Side-chain substitutions in a minibinder against a teleost LRAT domain-containing protein

The binder covered a surface of helices, strands and loops on an LRAT domain-containing protein from Teleostei, where aromatic and aliphatic side chains lay among charged ones. All structures were predicted, and every effect was obtained by comparing computed interfaces, with nothing measured.

Target sequence: MKSHLKERSLRSPRPLLSNPRPCVQTHSRTQLFPGDIVEYPRNKYFSHFAVYYGERDGVAYVAHLTCRDSDSKLPLFGRALRSEVKLDPLELLGKKYKVSNMLDDSFSVRDFYGAVKPDIDQLIGRQLTFDILFHNSEHQATLLRYGVKKSQQIERIYAHIQPAWKNLFEEKQL

Starting binder, 68 residues: QIYTKEEFLRALDSLEDFLKDVNEDDGEKIKELKKLFAEARREVRKSSPEDREEVFREALNDILFFAQ

At the outset, binder helix 1 ran from target W165 past I161 and H160 to K44, Y45 and F46. Helix 3 covered the target segment from F130 to F134 and the loop around F77.

1. Given F65L, predicted binding dropped below that of the starting design. In helix 3, F65 had touched target C67, L74, L81 and F130, whereas leucine reached only the last two. The smaller side chain probably filled this hydrophobic patch less well, and it was not kept.

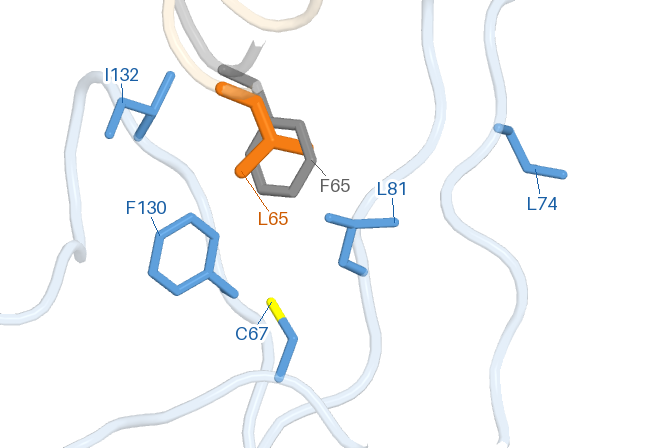
F65L beside target C67, L74, L81 and F130, with the old side chain gray, the new one orange and target residues blue. Dashes in these pictures mark polar contacts in a single prediction; only those that persist from model to model count as bonds in the text.

2. The affinity predicted for E7Y+D62L+F65V trailed that of the starting design. V65 lost target C67 and L74, L62 exchanged target L76 for L81, and Y7 only grazed target A164. The whole binder also shifted, so the loss could not be assigned to one substitution.

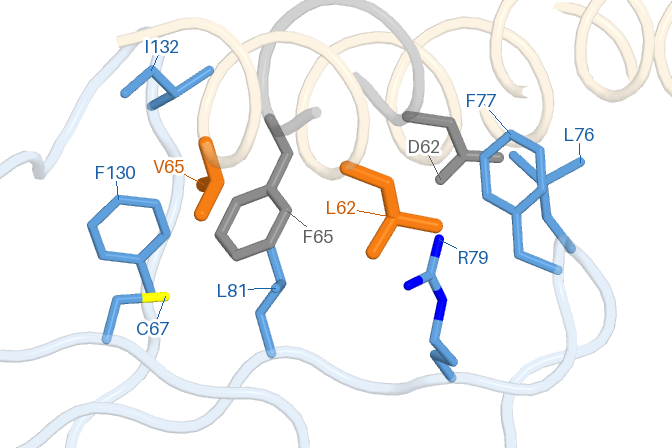
F65V and D62L near target C67, L76, F77, L81 and F130.

3. Relative to the starting design, F8Q+L36V+E58H made the modelled interaction neither stronger nor weaker. Q8 gave up packing against target W165 and L168, H58 settled against target G78, and position 36 in helix 2 stayed clear of the interface. Losses and gains may have cancelled, and the starting design was retained.

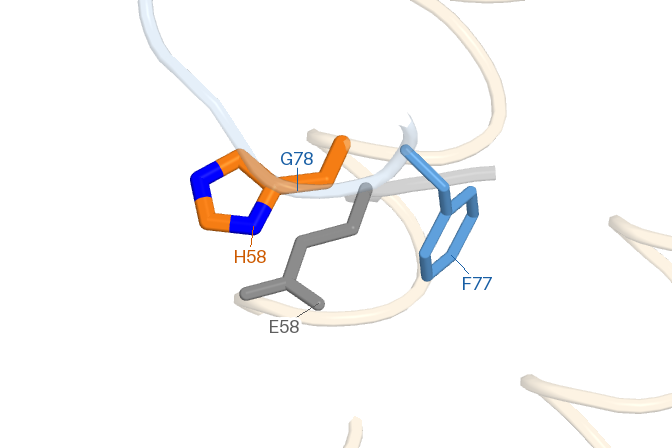
E58H beside target F77 and G78.

4. Predicted binding after F8K+N61V+Q68A was greatly reduced. K8 no longer reached target W165 or L168, while V61 and A68 lost hydrogen bonds to target D131 and R42, respectively. Weakening three separate parts of the interface at once probably accounted for the size of the drop.

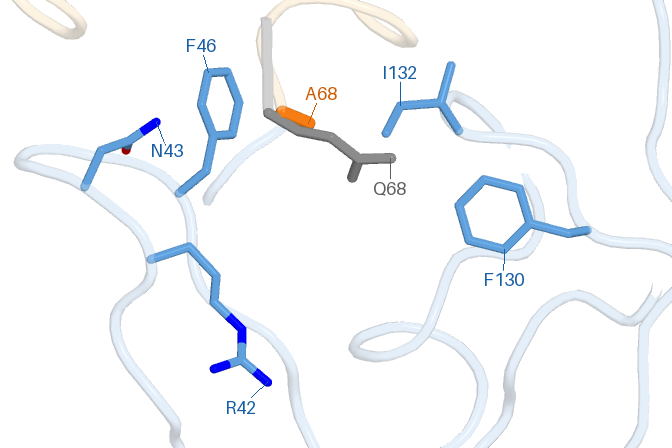
Q68A near target R42, N43 and F46.

5. V22A+N61K+F65L was a predicted improvement and became the best design so far. K61 replaced a hydrogen bond to target D131 with a salt bridge, still lying against I132 and L133. The small A22 formed a backbone-to-backbone hydrogen bond with target K44 and rested on Y45 and F46. L65 kept only target F130. Since F65L alone had been unfavorable, the gain presumably depended on one or both of its companions.

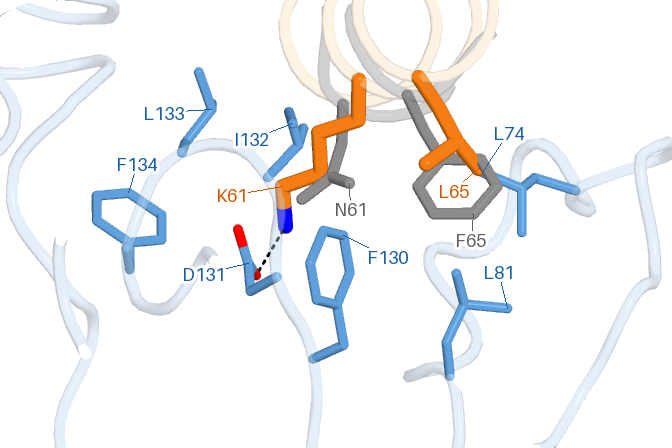
F65L and N61K near target L81, F130, D131, I132 and L133.

6. With Y3P+F18Y+E58T, predicted binding rose again, and all three were carried forward. P3 stayed on target W165 but lost a hydrogen bond to the A164 backbone. Y18 retained target Y45, I157 and H160 while releasing F46 and R156, and T58 kept target F77 but not G78. These contact losses did not explain the gain.

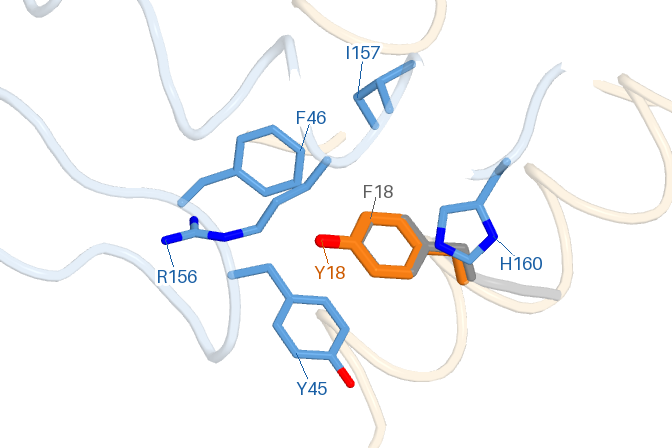
F18Y among target Y45, F46, R156, I157 and H160.

7. The computed affinity of A11N+L19D+K61R fell far short of the best design so far. D19 nearly lost target F46, on which leucine had rested, whereas N11 added target I161 and R61 preserved the salt bridge to target D131. A carboxylate facing an aromatic ring was a plausible cause, though it was not tested alone.

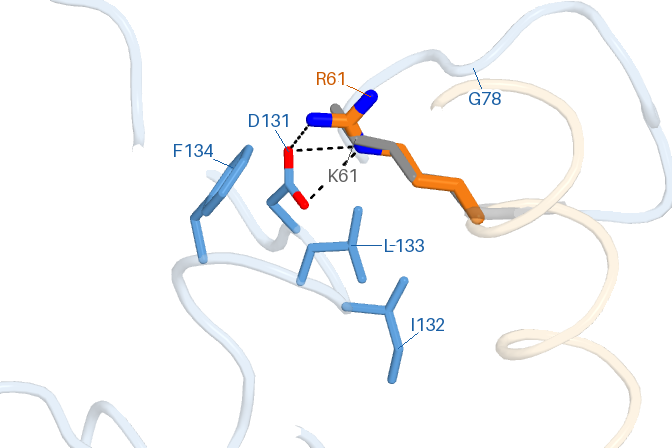
K61R beside target G78, D131, I132 and L133.

8. Compared with the best design so far, R57F+L64K+L65F made the predicted interaction much weaker. The binder could not be placed reliably, leaving its new contacts unknown. L64 had sat among target F46, I132 and I157, where burying a charge would be costly, perhaps outweighing any relief from removing R57 from beside the like-charged target K172.

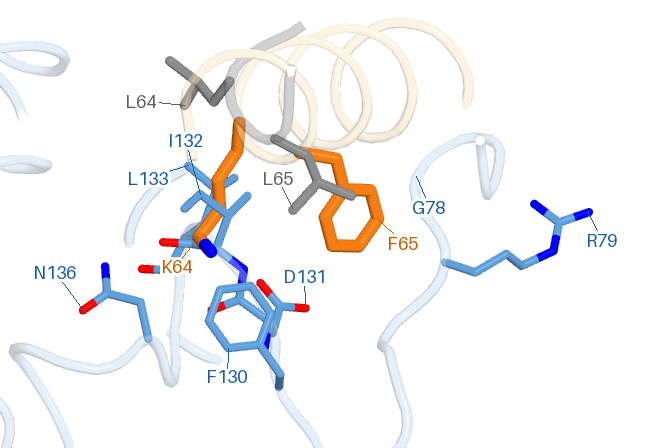
L64K and L65F laid onto the earlier design's pose, near target F130, D131, I132 and L133.

9. Modelled binding after A11R+L19M+K61L was sharply reduced. L61 forfeited the salt bridge to target D131 and contact with I132 and F134. R11 touched target I161 in place of W165, while M19 remained on target F46. The lost charge pair probably contributed, although its share was not isolated.

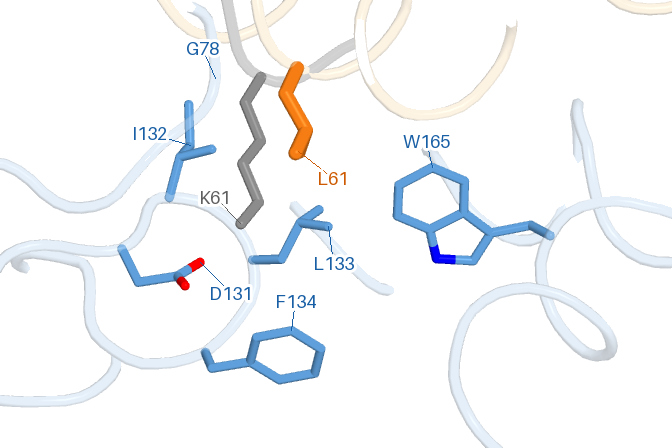
K61L near target G78, D131, I132, L133 and F134.

10. L15H was a predicted impairment. In helix 1, leucine had nestled against target I157 and I161; histidine instead touched target H160 and hydrogen-bonded to the I157 backbone. The polar bond apparently did not repay the lost aliphatic packing.

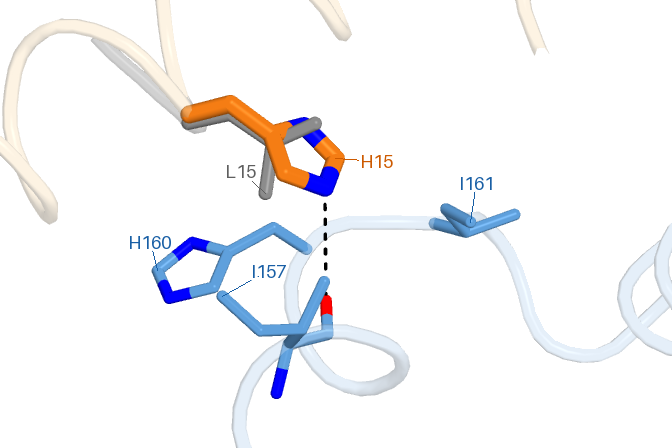
L15H beside target I157, H160 and I161.

11. Given K61R alone, predicted binding stayed level, and lysine was retained. Arginine lost target G78 and F134 but maintained the D131 salt bridge and packing with I132 and L133. Either long cation seemed adequate, which pointed to A11N, L19D or their combination as the problem in variant 7.

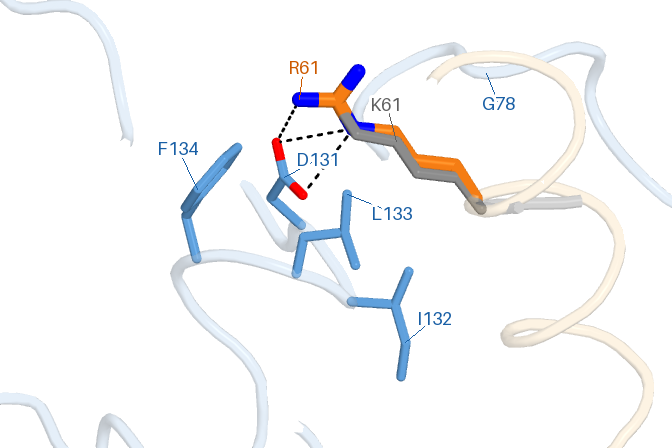
K61R near target D131, I132, L133 and F134.

12. The affinity expected from A11P roughly equalled that of the best design so far, which was kept. Proline held target W165 and added I161, while binder F56 lost its contact with W165. The exchange of nonpolar contacts appeared to bring no net benefit.

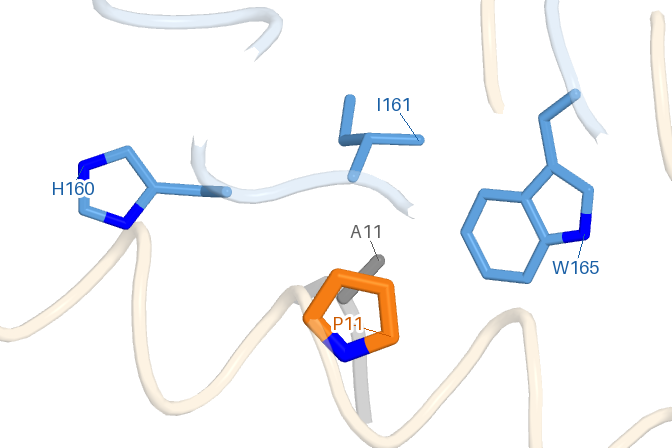
A11P beside target H160, I161 and W165.

13. A11D made the modelled interaction stronger, giving a new best design so far. Where alanine had simply touched target W165, aspartate hydrogen-bonded to it and to the Q162 backbone, and also lay against I161. A short carboxylate can accept bonds from both indole and backbone NH groups, which probably explained its advantage over alanine and proline.

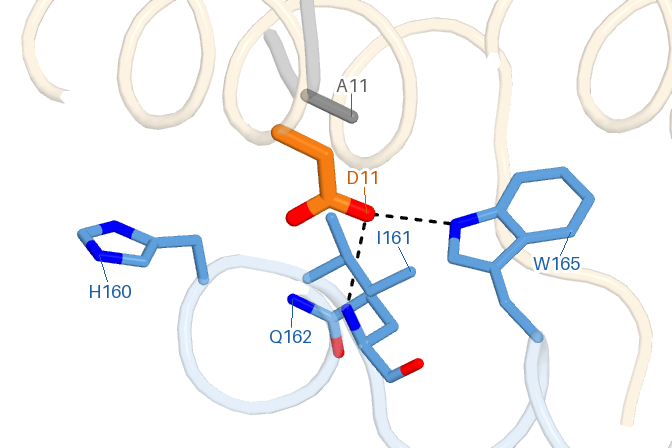
A11D beside target I161, Q162 and W165.

14. Predicted binding after K5T was essentially unchanged, and the substitution was not adopted. Neither lysine nor threonine at this helix 1 position made lasting contact with the target, consistent with a site outside the interface.

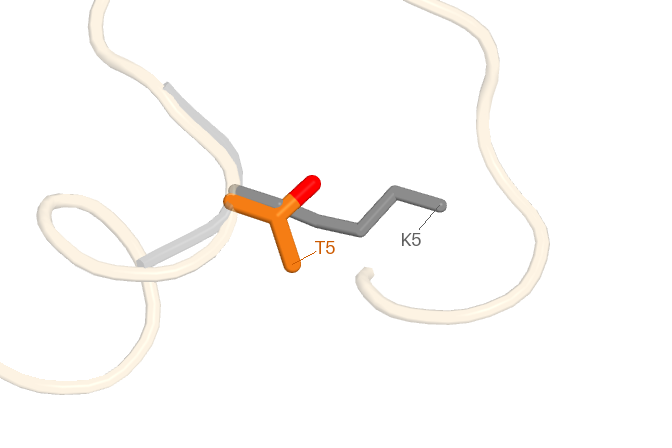
K5T, with no target residue close enough to be drawn.

15. I2R was computed to impair binding. In the N-terminal loop, isoleucine had just brushed target L168, and arginine found no stable partner. Elsewhere, contacts were both gained and lost, the losses including the hydrogen bond from binder D11 to target W165, so the effect may have been indirect.

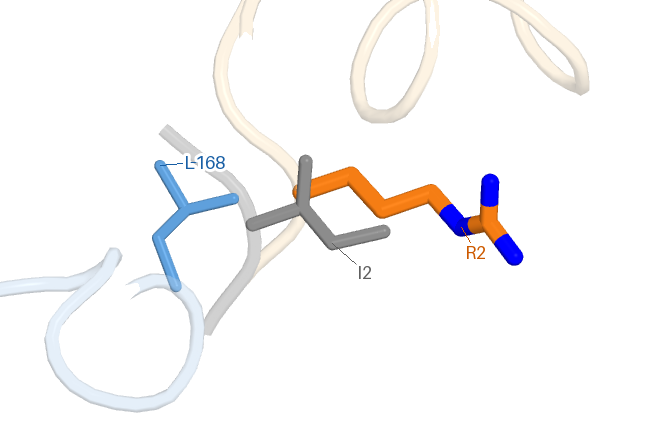
I2R near target L168.

16. With R57W+L65V+A67S, predicted binding dropped. W57 kept target F169 and added K172, and S67 preserved a backbone hydrogen bond to target N43. V65, however, left target L81 and F130 for I132. Further shortening at position 65 was a possible cause, in line with variants 1 and 2, but was not isolated.

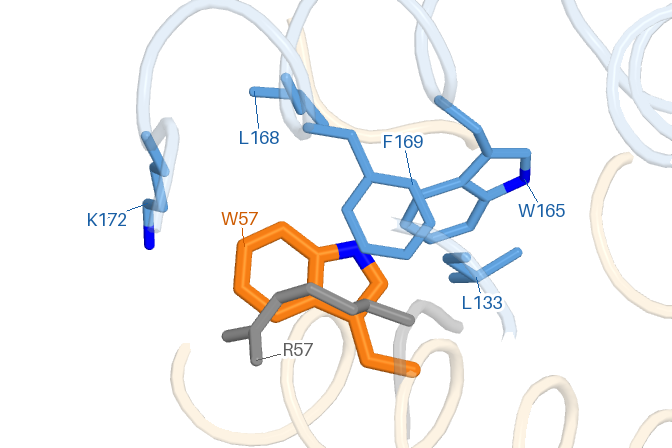
R57W near target W165, L168, F169 and K172.

17. The affinity predicted for Y18F+T58E+K61N, which restored three starting residues, trailed that of the best design so far. F18 regained target F46 and R156, and E58 touched target F77 instead of R79. N61 kept only target I132, and its loss of the D131 salt bridge offered the likeliest, though unproven, explanation.

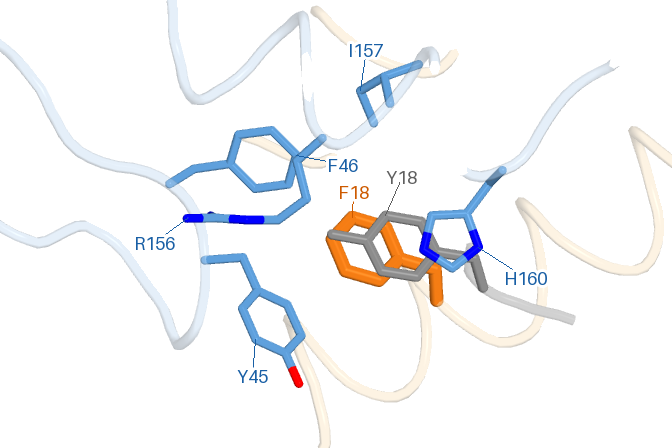
Y18F among target Y45, F46, R156, I157 and H160.

The best design overall was variant 13, which carried Y3P+A11D+F18Y+V22A+E58T+N61K+F65L. Its interface was modelled with confidence, and its predicted binding far exceeded that of the starting design.

Final sequence: QIPTKEEFLRDLDSLEDYLKDANEDDGEKIKELKKLFAEARREVRKSSPEDREEVFRTALKDILLFAQ

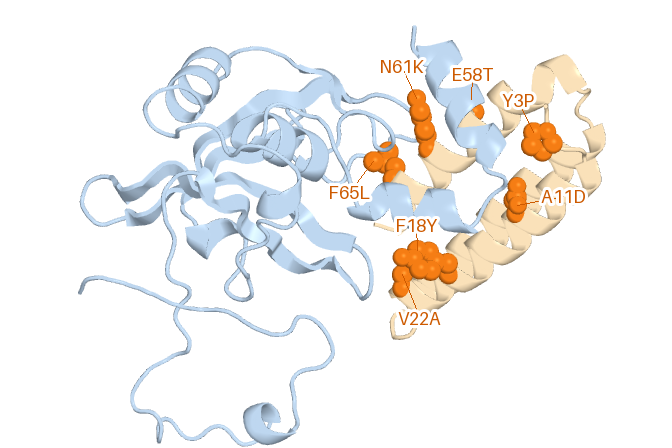
The final complex, with the target pale blue, the binder pale orange and side chains that differ from the start as orange spheres.

Taken together, the predictions favored a hydrophobic binder face with well-placed polar anchors. These were an aspartate at position 11, bonded to target W165 and the Q162 backbone, and lysine or arginine at position 61, paired with target D131. The nonpolar face comprised L15 against target I157 and I161, L19 against target F46, an aromatic ring at position 18 against target Y45 and H160, and L64 against target I132 and I157. Position 65 suited a large hydrophobic residue facing target L81 and F130; the final design had leucine, but phenylalanine did better in the only direct comparison. Binder P3, Y18, A22 and T58 were favored only as members of groups.

The predictions disfavored histidine at position 15 and arginine at position 2. Less directly, since the evidence came from combined substitutions, they argued against a charge at position 19 or 64, valine at position 65, and loss of the positive charge at position 61.